The target is a phosphoribulokinase/uridine kinase domain-containing protein from Actinomycetes, possibly just one domain of it: MRTSPPTVSLTLDQLASRAASLITDNGRYILGIAGAPGAGKSTASQAIAQKLDSLCTVVEMDGFHLANRELDRLGRRGQKGAPETFDADGYAALLHRLRSADSIVYAPVFDREIDESIGSATAVEPRTPLIVTEGNYLLLPNGSWPQVRAAIDTVWYLEVPEATRTQRLVKRHSRFGRSSEAAADWVRRVDQPNADVIAAARSRADLIVEIRT

The starting design is a 72-residue minibinder: SDLFDNARIFARLHRNAARKHAALIAAGASEREIRGAKEDRDAYWEKFEEYVARGGPDFSKEQYAELLRELQ

In silico complex, binder last:
């Protein structure tokens, strides 16, 4: 019976300062930023990277999307973004390499304009003391996701009001070619069920963060 | 400033790598371990110097004193 993790309210600058305090003398630290789609994970990770500059590199879960061709082969293109549409084993393996690598490790990114991952897109230098890895499913208790969690030192969960999160998602989908009706439908059919699964795992975080403006 | 804060962190990382390098030599550690600590020490020093060059004109007297303490 574990107690709920503490909740804090932080500005983006305060969040980035708190991330800096994780940098230890004993090698690389990996901070996970979890939260439902539209929670602001990319904004938070960018704020940390901007403040910490050369001290920090961001590695995104989204770079481990299965390719659209593979999703088509599996009959899962309509669920793109769900937990099973990612290479979670590959993600865990990369995070393990990052913990002790003494040479550059290359990580993938996801390109929203082409809707595909691009391999070997981010160089992680061997002496970078902080890795921020952000993704929806870092806390999930099933499949290969616990192995991802095990590779991460600390996970912060971003909490945001559901209405705000949903509004952000409709806007995001519209920007990348969906009509507003199709965007709203995708949010209801795909994003919201995924958000419910993610929220059910929030108690497994080390810290819950509400971003203040 | 972020430049000062980051310079201070690199100063600490440099100091700790320098101490590790010296401790490994004293302990007779492998050449690989000694070389790794030396490379870390030197890389963190280069980063520290970069941040001082970028921000130094704006660092206060107190901030410079703090950086010197971190290097010790």
């Amino acid at each position: 019976m574990r107690t709920s993790p503490p909740t804090v309210s932080l500005t983006l600058d305060q969040l980035a300062s708190r991330a800096a305090s994780l940098i230890t003398d004993n090698g690389r630290y990996i901070l996970g930023i979890a939260g439902a789609p539209g929670a602001g994970k990319s904004t938070a990770s960018q704020a940390i990277a901007q403040k910490l500059d050369s001290l920090c590199t961001v590695v995104e879960m989204d770079g481990f999307h299965l390719a659209n061709r593979e999703l088509d082969r599996l009959g899962r293109r309509g669920q793109k973004g769900a937990p099973e549409t990612f290479d979670a084993d590959g993600y865990a393996a990369l995070l393990h390499r990052l913990r002790s690598a003494d040479s550059i490790v290359y990580a993938p990114v996801f390109d929203r304009e082409i809707d595909e991952s691009i391999g070997s897109a981010t160089a992680v230098e061997p002496r970078t003391p902080l890795i921020v890895t952000e993704g929806n499913y870092l806390l999930l208790p099933n499949g290969s996701w616990p192995q991802v969690r095990a590779a991460i030192d600390t996970v912060w969960y971003l909490e945001v009001p559901e209405a705000t999160r949903t509004q952000r998602l409709v806007k995001r989908h519209s920007r990348f070619g969906r009509s507003s009706e199709a965007a709203a439908d995708w949010v209801r059919r795909v994003d919201q069920p995924n958000a419910d699964v993610i929220a059910a795992a929030r108690s497994r975080a080390d810290l819950i963060v509400e971003i203040r403006t | 400033s972020d430049l000062f804060d980051n310079a201070r962190i690199f100063a600490r990382l440099h100091r700790n790598a320098a101490r590790k390098h010296a401790a490994l030599i004293a302990a007779g550690a492998s050449e690989r371990e000694i070389r790794g600590a030396k490379e870390d020490r030197d890389a963190y020093w280069e980063k520290f110097e970069e941040y001082v060059a970028r921000g130094g004109p704006d660092f206060s007297k107190e901030q410079y004193a703090e950086l010197l303490r971190e290097l010790q």

The site is mostly loops. The target's Ile23, Leu52, Leu55 and Pro129 offer nonpolar surface, while Asp25, Lys51, Asp53, Ser54, Asp102 and Arg127 supply charges and hydrogen bonds. The binder meets it with two helices. All structures and changes in binding here are computed, and none has been checked by experiment. Each variant is built on the current lead, initially the starting design, and compared with it.

## Variant 1: positions 6 and 10

N6Q with F10Y comes out behind in the prediction. On helix 1, the binder's Asn6 hydrogen-bonds to the target backbone at Lys51 and Leu52. The longer Gln6 keeps the Lys51 bond but loses Leu52. Tyr10 still touches the target's Leu55 and trades packing against Ser54 for a hydrogen bond. That bond and a new salt bridge from the binder's Asp5 to Lys51 apparently fail to compensate.

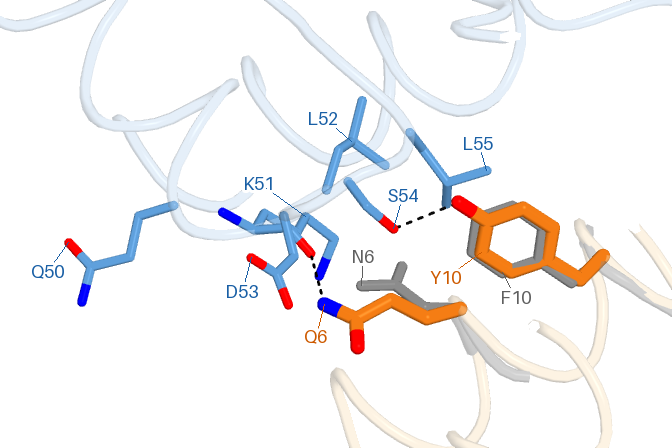
N6Q and F10Y near the target's Lys51, Leu52, Ser54 and Leu55, with old side chains gray, new ones orange and target residues blue. Each close-up shows one of several predicted models, with close polar atoms joined by dashes; the discussion ignores those that don't recur across predictions.

## Variant 2: positions 2 and 9

D2E plus I9V is computed to be strongly unfavorable. The binder's Asp2 forms a salt bridge with the target's Lys51, and Ile9 rests against the target's Ile23 and Leu55. Both swaps preserve chemistry but change reach, which may matter here. The variant has no reliable placement, so its contacts are unknown.

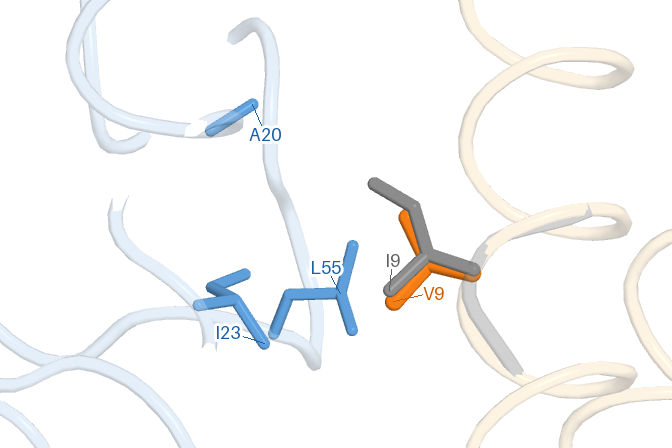
I9V overlaid on the lead's pose, near the target's Ala20, Ile23 and Leu55.

## Variant 3: positions 16 and 54

N16Y and R54Y land far behind in the prediction, with no dependable binding mode. The binder's Asn16 hydrogen-bonds to the target's Asp25, and Arg54 on helix 2 pairs with the target's Asp53. Tyrosine matches neither the compact amide nor the positive charge.

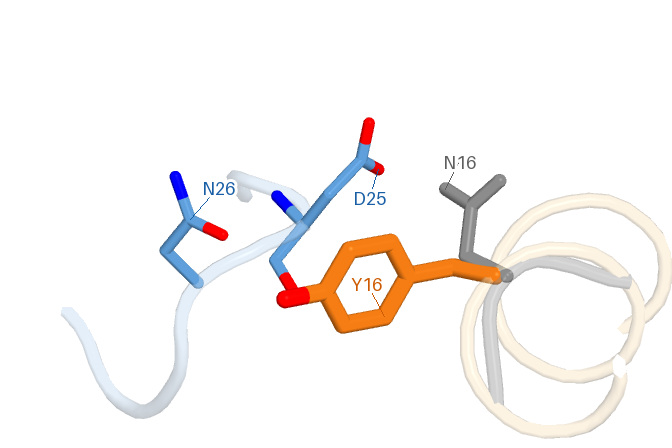
N16Y overlaid on the lead's pose, beside the target's Asp25 and Asn26.

## Variant 4: positions 12 and 40

Combining R12V with D40W is computed to be very unfavorable, and the docking becomes uncertain. Valine's side chain cannot reproduce Arg12's hydrogen bond to the target's Ile23 backbone. Tryptophan adds considerable bulk where the binder's Asp40 paired with the target's Arg127. Either could be responsible.

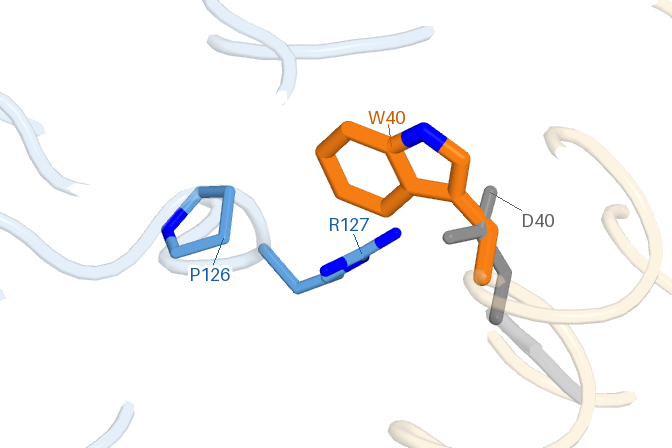
D40W beside the target's Pro126 and Arg127.

## Variant 5: positions 6 and 39

N6D with E39K falls far behind in the prediction and has no well-defined pose. Aspartate has Asn6's shape but cannot donate hydrogen bonds to the target backbone, a plausible cost. Lys39 gives up Glu39's salt bridge with the target's Arg127, though its share of the result is unknown.

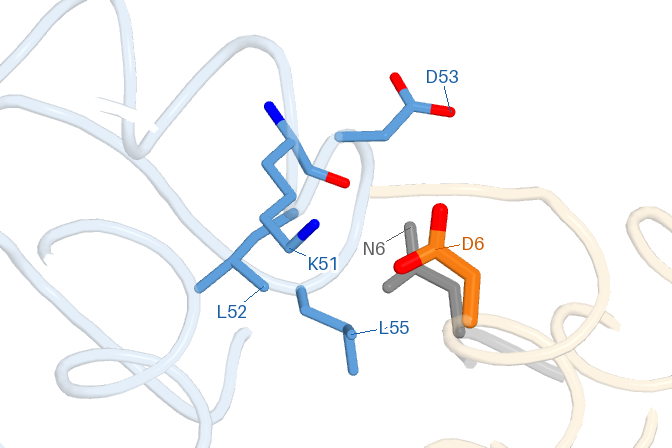
N6D overlaid on the lead's pose, near the target's Lys51, Leu52, Asp53 and Leu55.

## Variant 6: positions 6 and 9

The pair N6G and I9L is computed to be a large setback, leaving the placement unresolved. Glycine removes the amide that holds the target backbone and tends to loosen helices. Leucine branches differently from isoleucine and may fit the target's Ile23 and Leu55 less well.

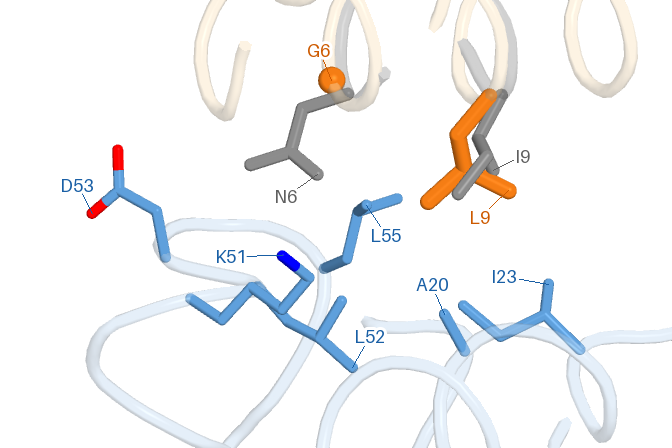
N6G and I9L overlaid on the lead's pose, near the target's Ile23, Lys51, Leu52 and Leu55.

## Variant 7: positions 16 and 51

N16K and Y51K come out behind in the prediction. The binder's Lys16 turns a hydrogen bond with the target's Asp25 into a salt bridge. Its Lys51 pairs with the target's Asp53 and hydrogen-bonds to Ser54, but loses Tyr51's ring packing against both and its bond to the Ser54 backbone. Exposed salt bridges may be poor payment for that close fit.

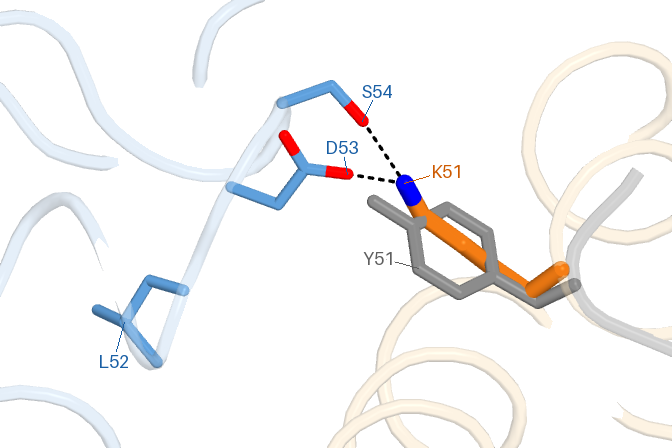
Y51K beside the target's Leu52, Asp53 and Ser54.

## Variant 8: positions 10 and 13

F10M plus L13A is computed to be sharply unfavorable, with no trustworthy complex. The binder's Phe10 lies against the target's Ser54 and Leu55, and Leu13 against Ile23 and Pro129. A flexible methionine and a tiny alanine probably cover this patch less fully.

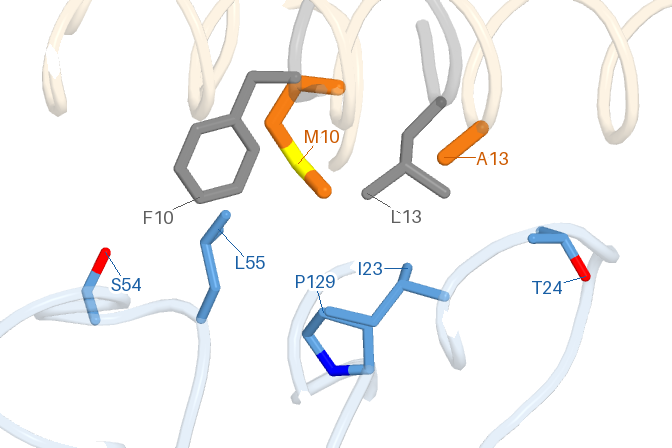
F10M and L13A near the target's Ile23, Ser54, Leu55 and Pro129.

## Variant 9: positions 44 and 54

Y44E with R54Y trails far behind in the prediction. The binder's Tyr44 lies against the target's Arg127 and hydrogen-bonds to its backbone. Glutamate might seem a natural partner for arginine, but it lacks the ring, and Tyr54 forfeits the salt bridge to Asp53. No convincing pose emerges.

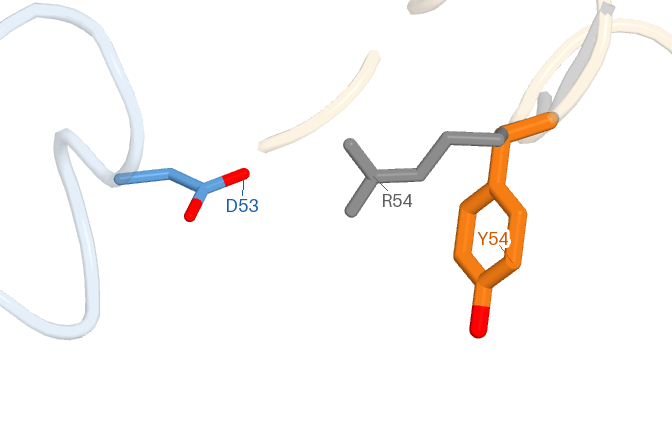
R54Y overlaid on the lead's pose, beside the target's Asp53.

## Variant 10: positions 9 and 10

I9Q and F10N are computed to be heavily unfavorable, and the binder has no settled position. Both put polar amides where hydrophobic side chains covered the target's Leu55. Burying an amide without hydrogen-bond partners is costly, which may explain the drop.

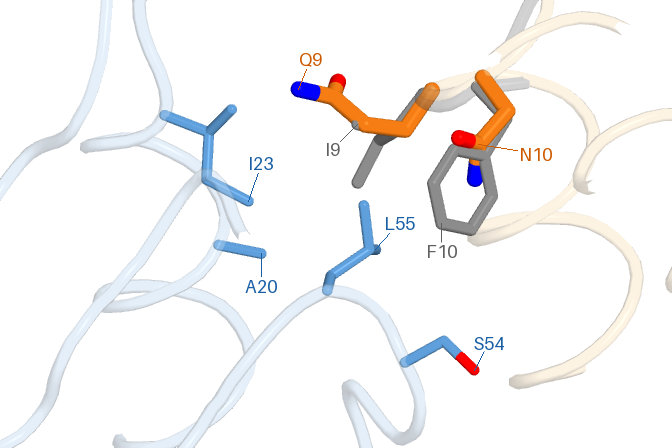
I9Q and F10N overlaid on the lead's pose, near the target's Ile23, Ser54 and Leu55.

## Variant 11: positions 44 and 47

Y44K plus K47R comes out a long way behind in the prediction, without a reliable pose. Lys44 replaces the ring beside the target's Arg127 with a like charge. Arg47 is broader than the lysine that touched the target's Ser54, so crowding is also possible.

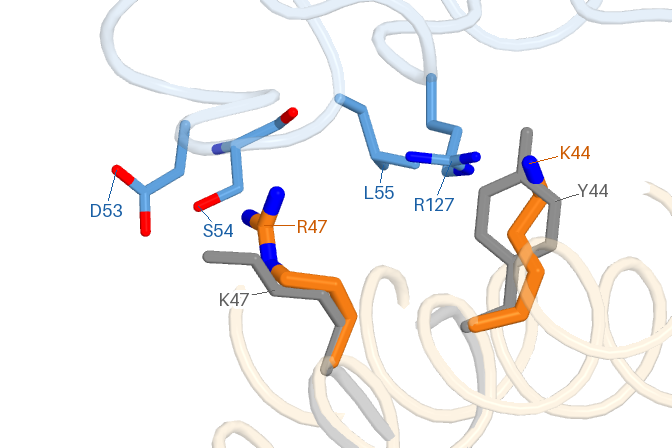
Y44K and K47R overlaid on the lead's pose, near the target's Ser54 and Arg127.

## Variant 12: positions 47 and 51

Together, K47I and Y51F are computed to be strongly unfavorable, and the docking is unclear. Phenylalanine keeps Tyr51's ring but lacks the hydroxyl that bonds to the target's Asp53 and Ser54. Isoleucine shortens the reach toward Ser54. This polar loop seems to need more than hydrophobic surface.

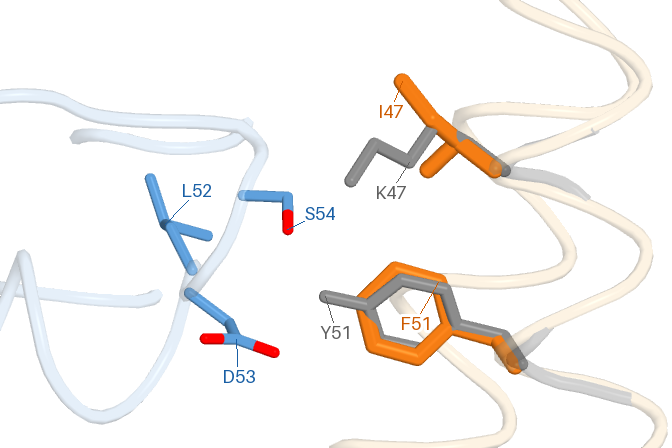
Y51F and K47I overlaid on the lead's pose, near the target's Leu52, Asp53 and Ser54.

## Variant 13: positions 2 and 44

D2I with Y44G ends far behind in the prediction, its placement uncertain. Isoleucine cannot form a salt bridge with the target's Lys51, and glycine leaves no side chain to meet Arg127. Glycine may also destabilize helix 2.

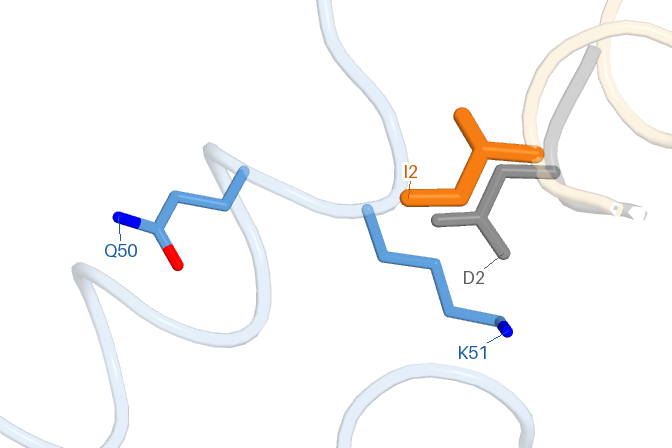
D2I overlaid on the lead's pose, beside the target's Gln50 and Lys51.

## Variant 14: positions 2 and 13

D2N and L13W are computed to be very unfavorable, with no clear binding mode. Asparagine removes the charge that paired with the target's Lys51. Tryptophan stays hydrophobic but may be too large for Leu13's place against the target's Ile23 and Pro129.

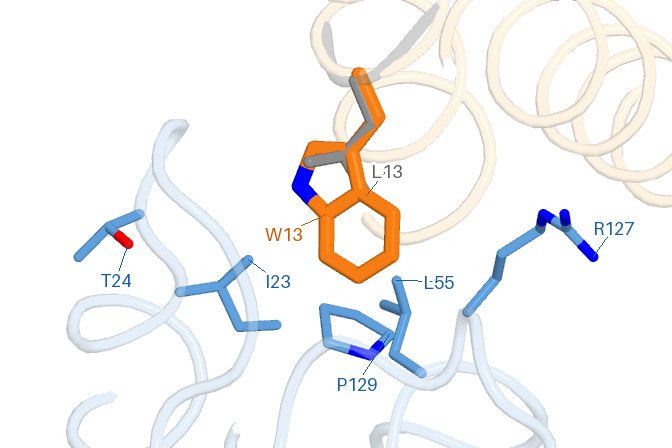
L13W overlaid on the lead's pose, near the target's Ile23, Leu55, Arg127 and Pro129.

## Variant 15: positions 36 and 39

G36R with E39R comes out ahead in the prediction and becomes the current lead. On helix 2, Gly36 had no steady target contact, whereas Arg36 lies against the target's Asp102 and forms a salt bridge. Arg39 also pairs with Asp102, giving up Glu39's bridge to Arg127 and sitting near that like charge. Engaging Asp102 seems to outweigh this, along with Asp2's lost packing against the target's Lys51.

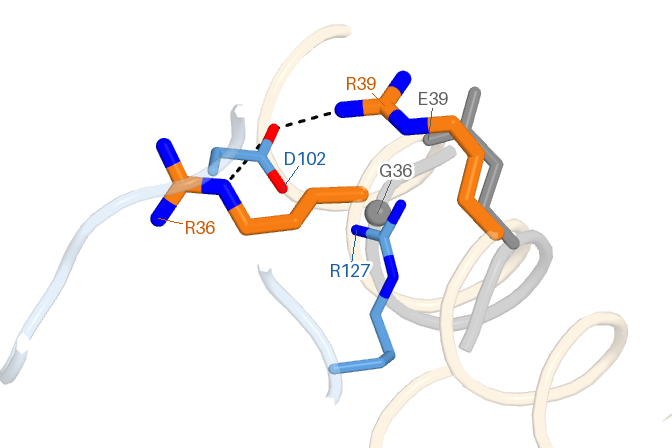
G36R and E39R beside the target's Asp102 and Arg127.

## Variant 16: positions 40 and 43

D40S plus A43Y is computed to be favorable, and both swaps join the two arginines in the current lead. The binder's Asp40 paired with the target's Arg127 but sat near the negative Asp102. Ser40 drops both interactions and rests against Arg127. Tyr43 touches Arg127 as Ala43 did, but with a broad ring. Less repulsion, fuller packing or both could explain the gain.

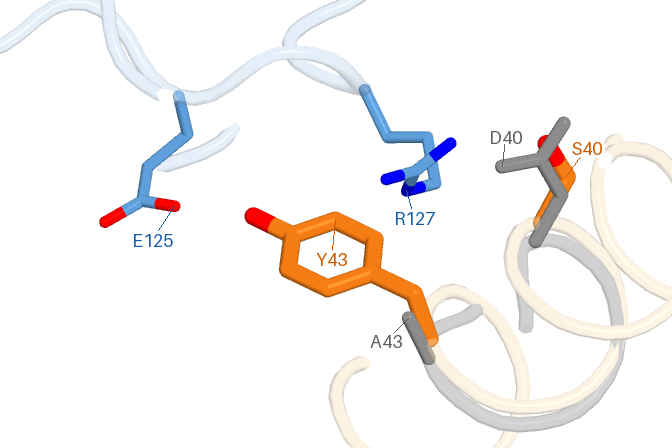
D40S and A43Y near the target's Glu125 and Arg127.

## Variant 17: positions 36 and 40

R36G and S40D come out behind in the prediction, so neither is kept. Asp40 regains its salt bridge with the target's Arg127, but Gly36 loses hold of Asp102, and the binder's Asn6 loses its bond to the Leu52 backbone. The restored bridge apparently cannot cover those losses.

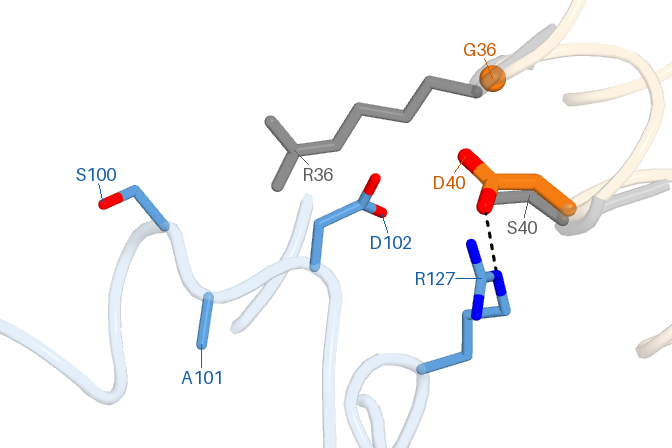
R36G and S40D near the target's Asp102 and Arg127.

## What this target wants

The best design is variant 16, which carries G36R, E39R, D40S and A43Y. It comes out far ahead of the start in the prediction, with a confidently modelled interface: SDLFDNARIFARLHRNAARKHAALIAAGASEREIRRAKRSRDYYWEKFEEYVARGGPDFSKEQYAELLRELQ

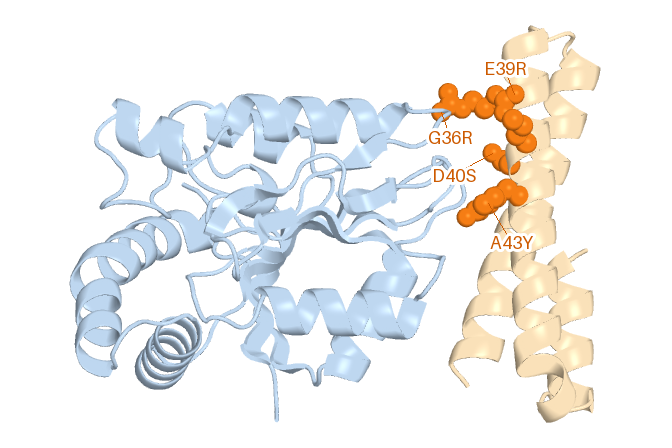
The whole final complex, with the target pale blue, the binder pale orange and side chains that differ from the start as orange spheres.

Every swap came with a partner, so preferences at single positions are inferences. On helix 1, the predictions favor well-fitted hydrophobic side chains, Ile9, Phe10 and Leu13, over the target's Ile23, Leu55 and Pro129. Around them, they favor Asp2 for the target's Lys51, Asn6 for the Lys51 and Leu52 backbone, and Arg12 and Asn16 for the Ile23 backbone and Asp25.

On helix 2, they favor arginines at 36 and 39 facing the target's Asp102, with a small, neutral Ser40 and the rings of Tyr43 and Tyr44 around Arg127. Lys47, Tyr51 and Arg54 suit the target's polar Asp53 and Ser54 loop.

They disfavor resizing the hydrophobic side chains or making them polar, replacing Asn6, and giving up Tyr44 or Tyr51, even for a possible salt bridge. The computed gains come from extending helix 2's contact around Asp102 and Arg127 while leaving the rest of the interface in place.